Side-chain changes in a minibinder against a DUF2505 domain-containing protein

A proline, flanked by isoleucine and leucine on a hydrophobic loop, marks the binding site on this DUF2505 domain-containing protein from a BD1-7 clade bacterium. The binder is a helical protein of 65 residues. All structures and binding effects described here come from computation, and none has been measured.

Target sequence: MSVKYNLPYDAESVFELLTDPDFLVQRSLECGELSADAEVEEDGIKTHVIMNREVVRELPKVLAKIFDPKQTLHMKESWQQVGSNFVGKSEFTIEGQPASLSADMTIKPTNSGCEYAITYKAKANIPLVGGKVEKFIIANCEDAIPKEVAFLEEKLAG

Starting binder sequence: SNPIAASLTEGERQAGQEHLMASIRENKLSPQLIRFYARHFSAFKDVFSPERQRELRELLRRAQQ

The target loop runs from Asn125 through Ile126, Pro127 and Leu128 to Val129. The site also includes helical Val62, Lys65 and Ile66, the adjoining Phe67, and a second loop of Gly96, Gln97 and Pro98. The binder's third helix spans these elements, while its first helix lies against target Val62 and its second against target Pro127. Mutations are always in the binder, and each variant is made from and compared with the baseline, the best design up to that point.

H40R replaces a third-helix histidine that rests against target Ile66 and hydrogen-bonds to its backbone. The mutation is predicted to be deleterious. Arginine keeps both interactions and binder Ala43 gains target Lys65, but binder Ile4 leaves target Ile66 and Val129. A long, charged side chain may fit poorly beside this nonpolar surface.

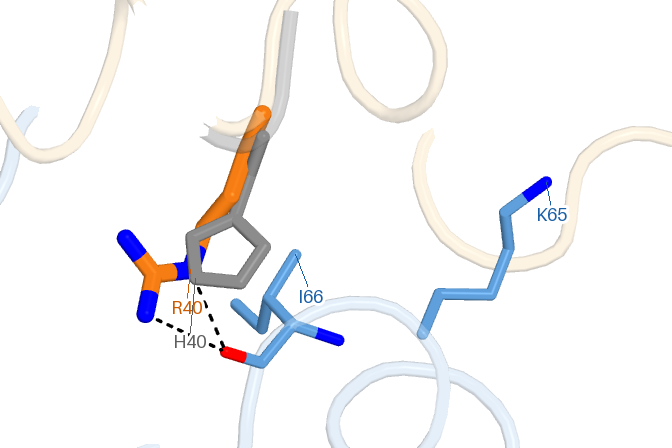
H40R near target Lys65 and Ile66, with the old side chain gray, the new one orange and target residues blue. Each close-up shows one of several predicted models, with close polar atoms joined by dashes; only those that persist from model to model count as bonds in the text.

E12M+H19I+Y37V alters Glu12, which grazes target Leu128, and His19 and Tyr37, which both contact target Pro127, the tyrosine also bonding to its backbone. Predicted affinity falls sharply. The variant cannot be placed reliably on the target. Valine lacks the reach and hydroxyl of tyrosine, a plausible cost, though any of the mutations could be responsible.

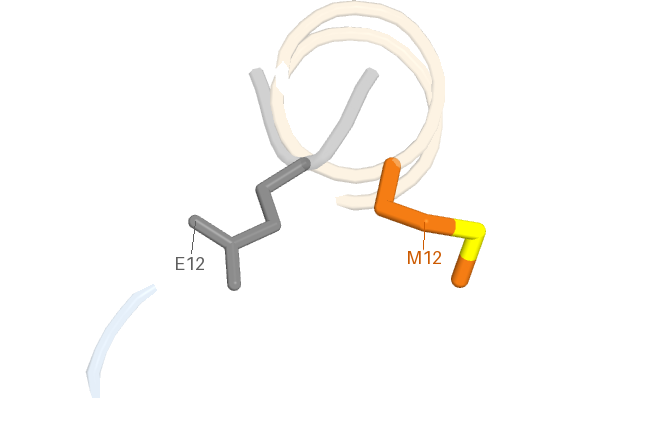
E12M, with the variant laid onto the baseline pose and no target residue close enough to draw.

S7Y+G16I+H19W enlarges Ser7, which contacts target Val62, Gly16, which just reaches target Leu128, and His19 at target Pro127. This combination is computed to be strongly unfavorable. No dependable binding arrangement emerges, perhaps because the added bulk leaves too little room for the target loop.

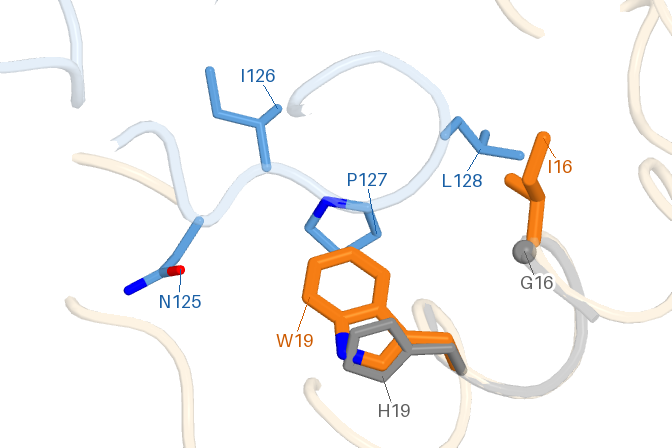
H19W and G16I, laid onto the baseline pose beside target Asn125, Ile126, Pro127 and Leu128.

R35P+H40F+L56V changes His40, at target Ile66, together with two residues that have no regular contact with the target. Predicted affinity rises, and the variant becomes the baseline. The binder shifts, and Phe40 gives up the backbone hydrogen bond but contacts target Ile66, Ile126, Pro127 and Leu128. Binder His19 gains target Ile126 and a hydrogen bond to Asn125, and binder Leu8 reaches target Leu128, while Ile4 and Ser7 lose contacts. A nonpolar ring bridging the target's helix and loop is an attractive explanation, although this variant alone cannot separate the mutations.

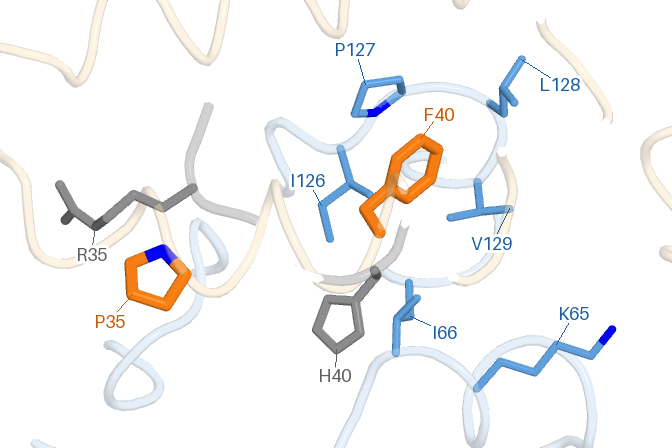
H40F and R35P, with target Lys65, Ile66 and Ile126 through Val129.

H19E+F36L+F40H replaces His19 and Phe40, with the contacts just described, and Phe36, which touches target Ile66, Phe67, Gln97, Pro98 and Ile126. The variant scores far below the baseline in the prediction. Glu19 keeps only target Pro127, Leu36 only Phe67 and His40 only Ile66, and binder Tyr37 loses a hydrogen bond to the backbone of target Asn125. The losses probably compound one another.

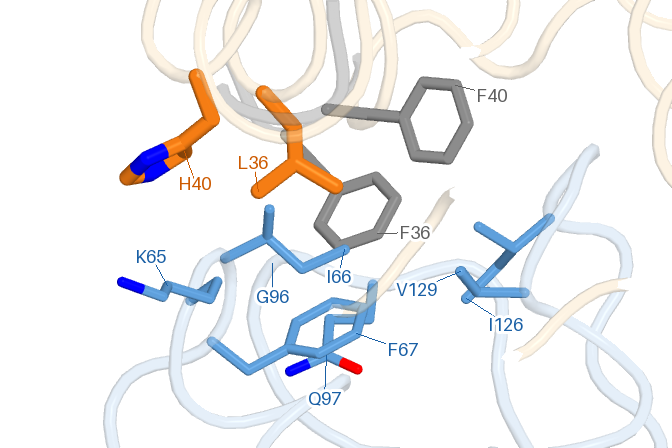
F36L and F40H, with target residues including Ile66, Phe67, Gln97 and Ile126.

F36L alone exchanges the ring that spans target Phe67, Pro98 and Ile126 for a smaller hydrophobic group. It is computed to be unfavorable. Leucine again retains only target Phe67. Despite small gains elsewhere, binder Tyr37 loses target Pro98 and its backbone bond to Asn125, and binder Phe40 loses target Ile126. Hydrophobicity appears insufficient here without the breadth of the ring.

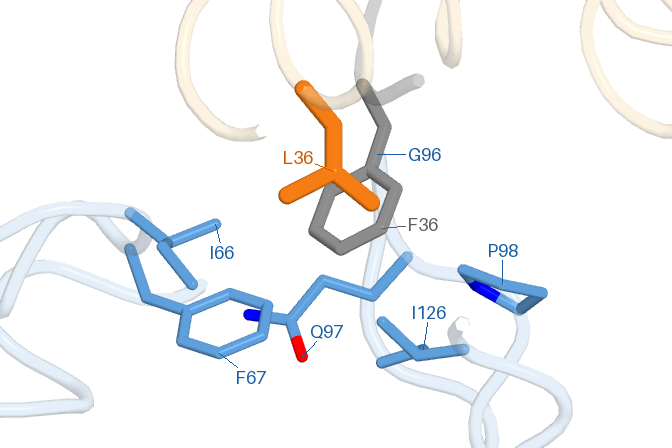
F36L among target Ile66, Phe67, Gly96, Gln97, Pro98 and Ile126.

L20M+F36R+F44Y changes Phe36 again, along with Leu20, at target Pro127, and Phe44, at target Val62, Ile66 and Val129. The predicted effect is severely deleterious. The model finds no convincing complex. Burying a charge and a hydroxyl against largely nonpolar surfaces could explain this, but the individual effects are unresolved.

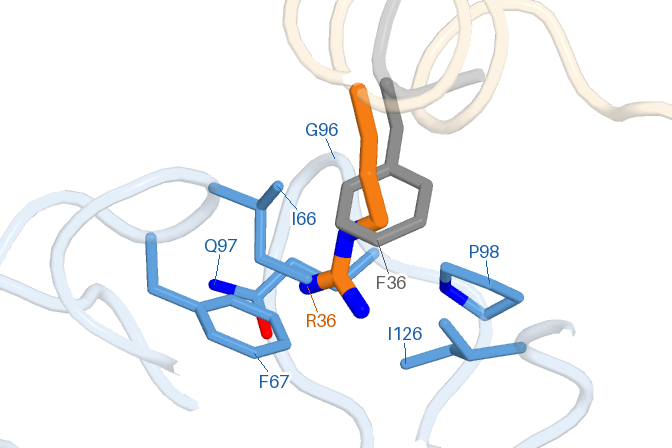
F36R, laid onto the baseline pose near target Ile66, Phe67, Pro98 and Ile126.

S1L+L33F+Y37D involves Ser1, which does not engage the target, Leu33, which lies along target Gly96, Gln97 and Pro98, and Tyr37, which links target Pro98 to the Asn125 backbone. Predicted affinity falls steeply. Phe33 keeps the leucine's partners, whereas Asp37 disengages from the target. The short, charged aspartate is therefore the likeliest cause, though it is not tested alone.

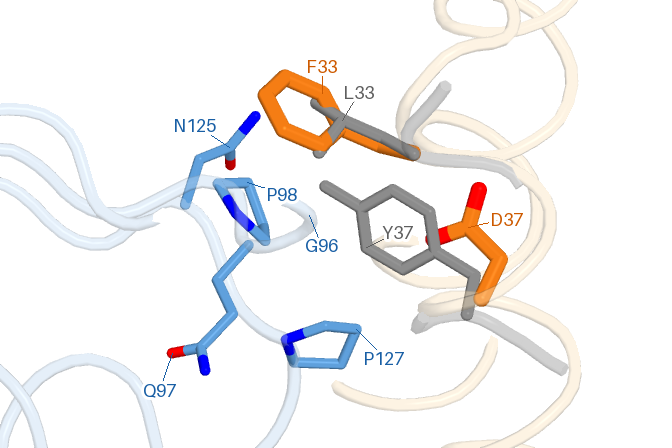
L33F and Y37D, with target Gly96, Gln97, Pro98, Asn125 and Pro127.

F40H restores histidine in place of the ring that joins target Ile66 to Ile126, Pro127 and Leu128, leaving Pro35 and Val56 in place. The reversion is computed to be highly unfavorable. His40 touches only target Ile66, and the binder shifts. Its Ile4 and Ser7 gain contacts, but Leu8 loses target Leu128 and His19 loses target Asn125 and Ile126. This isolates Phe40 as a major contributor and suggests that it holds the binder against the loop.

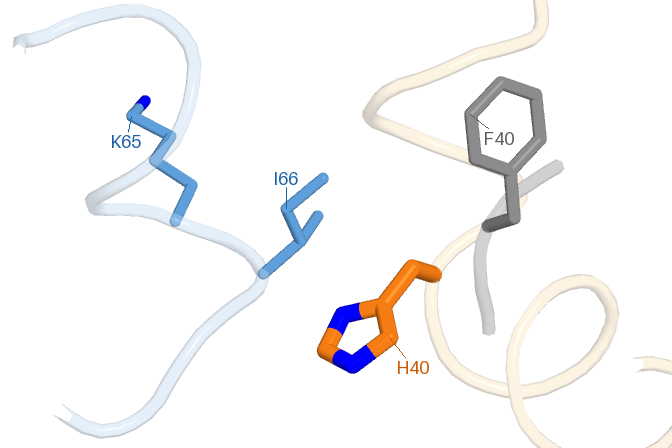
F40H near target Lys65 and Ile66, with the old binder laid onto the new pose.

Q17F replaces a second-helix glutamine that has no persistent target partner. The mutation is predicted to be beneficial and is carried into the baseline. Phe17 also stays off the target, but binder Tyr37 gains a further hydrogen bond to target Asn125. The effect seems indirect, possibly through packing within the binder.

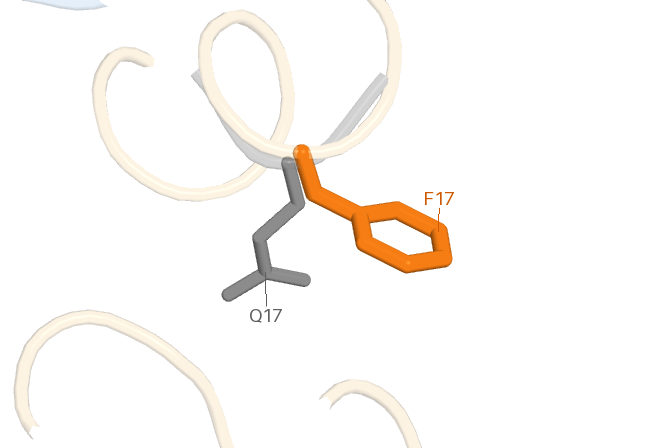
Q17F, with no target residue near enough to be drawn.

E12I+H19Y+S23A changes His19, which bonds to target Asn125 and contacts Ile126 and Pro127, along with Glu12 and Ser23, which skim target Leu128 and Asn125, respectively. In the calculation it scores well below the baseline, by a large margin. Its position on the target is uncertain. Tyrosine may be unable to reproduce the histidine's hydrogen-bond geometry, although the other mutations could also contribute.

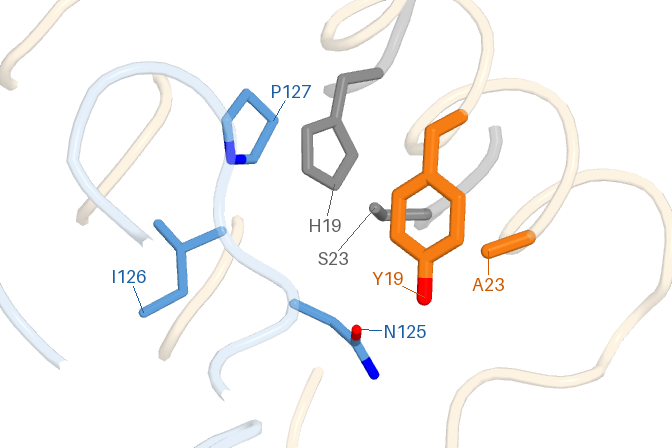
H19Y and S23A beside target Asn125, Ile126 and Pro127.

L20F+L33I+R39H alters Leu20 at target Pro127, Leu33 along target Gly96 to Pro98, and Arg39 at target Ile66. A large fall in affinity is predicted. All the new residues keep these partners, and His39 adds a bond to the backbone of target Ile66. Target Val129 passes from binder Phe44 to Phe40, and Phe44 also loses target Val62. That loss may matter, but the contacts do not readily explain so large an effect.

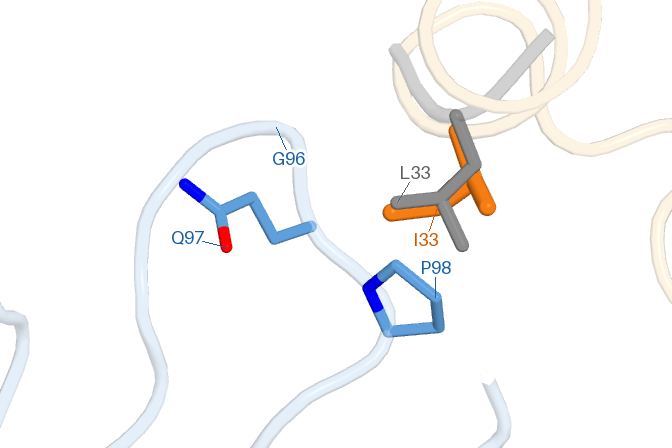
L33I beside target Gly96, Gln97 and Pro98.

Q14E+H19E+N27G combines replacement of His19, the partner of target Asn125, Ile126 and Pro127, with two second-helix mutations outside the interface. The set is predicted to be deleterious. Glu19 retains only target Pro127, binder Leu8 loses target Leu128, and Tyr37 loses its added bond to target Asn125. Glutamate seems a poor substitute for the ring, though glycine could also destabilize the helix.

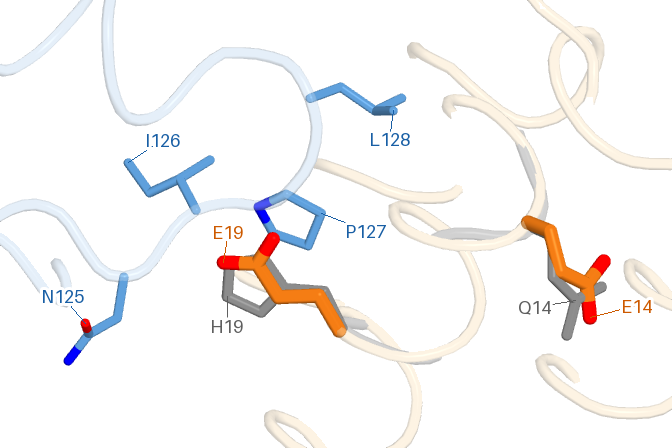
H19E and Q14E, with target Asn125, Ile126, Pro127 and Leu128.

D46E lengthens an acidic third-helix residue that makes no lasting target contact. It is predicted to be neutral, and the baseline keeps Asp46. Glu46 likewise stays clear of the target, as fits a conservative change outside the interface.

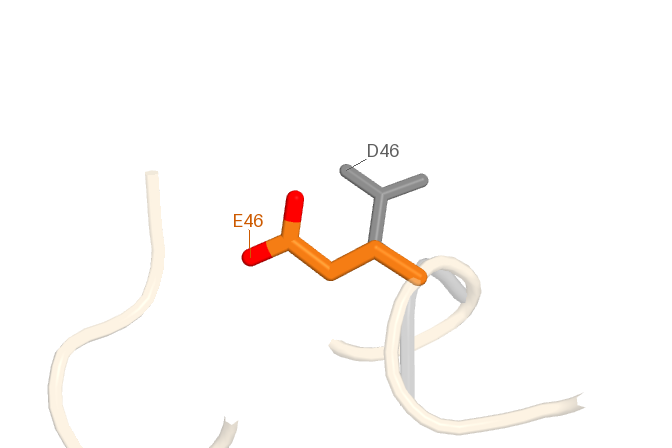
D46E, with no target residue within drawing range.

G16S+L20W+S23M enlarges three residues facing the target loop: Gly16 brushes Pro127 and Leu128, Leu20 contacts Pro127, and Ser23 brushes Asn125. The result is computed to be very unfavorable. Ser16 contacts target Leu128 and bonds to its backbone, Trp20 keeps Pro127, and Met23 meets Asn125. However, binder His19 and Tyr37 each lose a hydrogen bond to target Asn125, and His19 loses Ile126. The new contacts apparently displace more valuable ones.

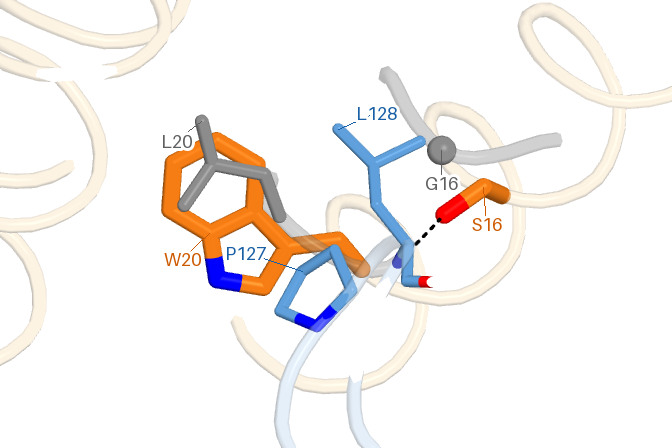
G16S and L20W next to target Pro127 and Leu128.

F36K puts lysine in place of the ring lying among target Ile66, Phe67, Gln97, Pro98 and Ile126. Predicted affinity falls drastically. No credible binding mode remains. Lysine both removes the broad ring and brings charge into a mostly hydrophobic hollow, which may be why it fares worse than leucine did.

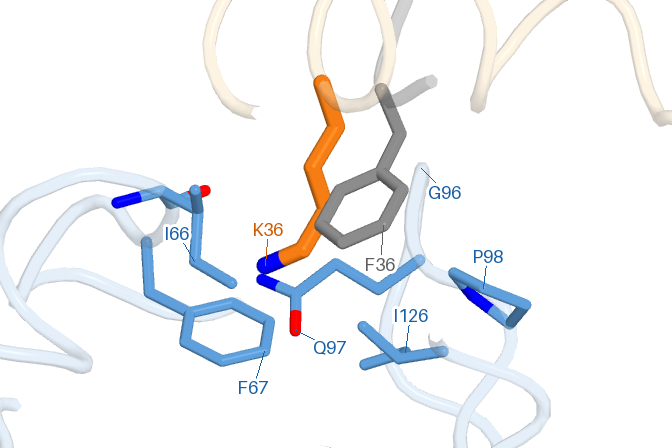
F36K, laid onto the baseline pose among target Ile66, Phe67, Gln97, Pro98 and Ile126.

S1Y+L20Y+F40L changes the non-contacting Ser1, Leu20 at target Pro127, and Phe40 between target Ile66 and the hydrophobic loop. The prediction scores it far below the baseline. Tyr20 keeps target Pro127, while Leu40 keeps Ile66 and Pro127 but loses Ile126 and Leu128. Some contacts form elsewhere, yet binder Tyr37 no longer bonds to target Asn125 and Leu8 leaves target Leu128. Leucine may be too small to bridge the site, with Tyr20 possibly adding crowding.

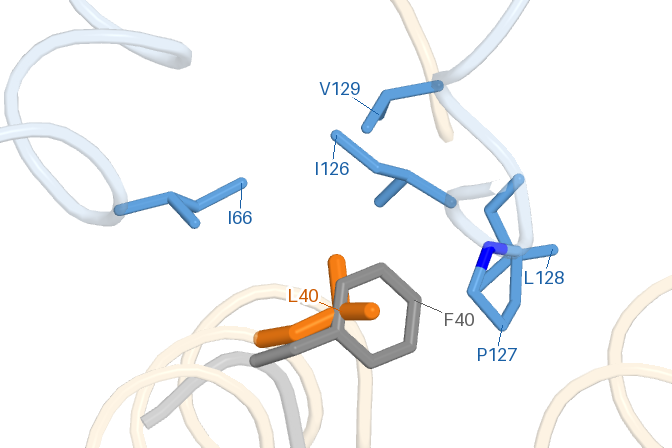
F40L with target Ile66, Ile126, Pro127, Leu128 and Val129.

I4Q+F36Y+F44V replaces Ile4, at target Val62 and Lys132, Phe36, in the hollow beside target Phe67, and Phe44, at target Val62, Ile66 and Val129. The combination is computed to be unfavorable. Gln4 keeps only target Val62. Tyr36 retains target Gln97, Pro98 and Ile126 and bonds to the Ile66 backbone, but loses Phe67. Val44 merely grazes target Leu128, which binder Leu8 and Phe40 both release. Reduced hydrophobic coverage is a likely cause, and the effect of tyrosine alone remains unknown.

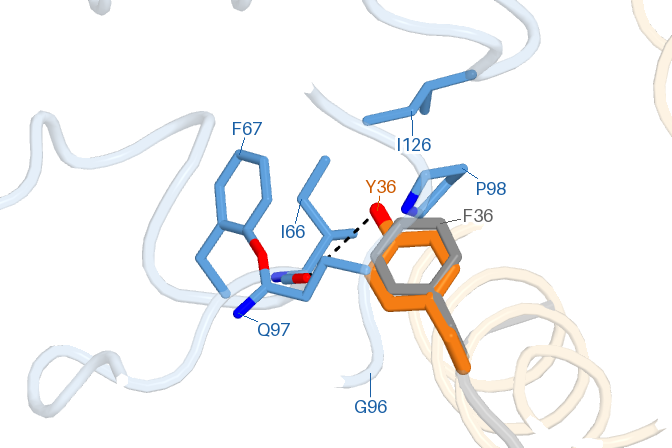
F36Y among target Ile66, Phe67, Gly96, Gln97, Pro98 and Ile126.

L29D changes a leucine in the loop before the third helix, where it has no consistent target contact. Predicted affinity rises, and the mutation joins the baseline. Asp29 does not engage the target either, so the contacts leave the gain unexplained.

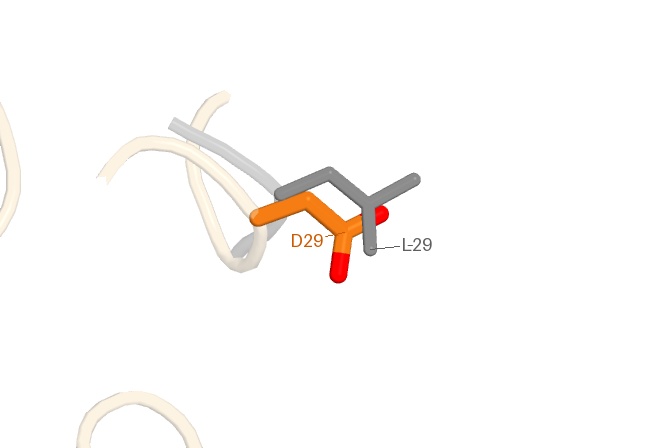
L29D, with no target residue close enough to appear.

The best design overall carries Q17F+L29D+R35P+H40F+L56V. Its predicted affinity is far above that of the starting binder, and its interface is modelled with confidence. Of the mutated residues, only Phe40 contacts the target.

Final binder sequence: SNPIAASLTEGERQAGFEHLMASIRENKDSPQLIPFYARFFSAFKDVFSPERQREVRELLRRAQQ

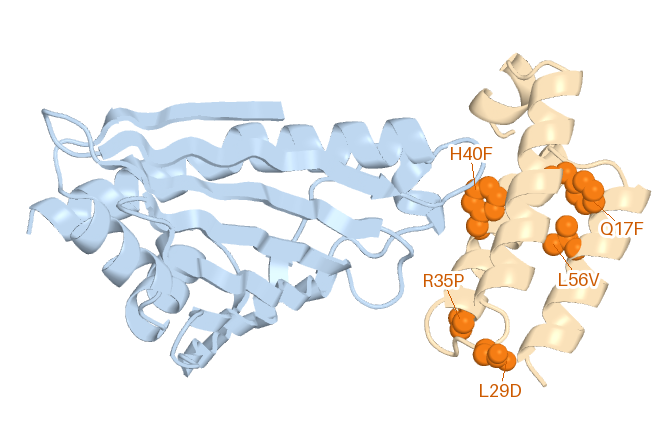
The final complex, with the target pale blue, the binder pale orange and side chains that differ from the start as orange spheres.

The predictions favor a row of aromatic side chains on the binder's third helix. The firmest evidence is for phenylalanine at position 36, against target Phe67, Gln97, Pro98 and Ile126, and at position 40, joining target Ile66 to Ile126, Pro127 and Leu128. Combined mutations give weaker support for Phe44 over target Val62, Ile66 and Val129, and for Tyr37 and His19, whose rings cover target Pro98 and Pro127, respectively, while both hydrogen-bond to Asn125. Aliphatic binder residues complete the rim: Ile4 at target Val62, Leu8 and Val47 at Leu128, Leu20 at Pro127, and Leu33 at Gln97 and Pro98.

The predictions disfavor charged or smaller side chains at the aromatic positions and, less certainly, extra bulk at binder positions 16, 19 and 20. An added hydrogen bond does not rescue the variants that disturb the existing packing, whereas mutations outside the interface, such as Q17F and L29D, can raise predicted affinity while leaving the aromatic row intact.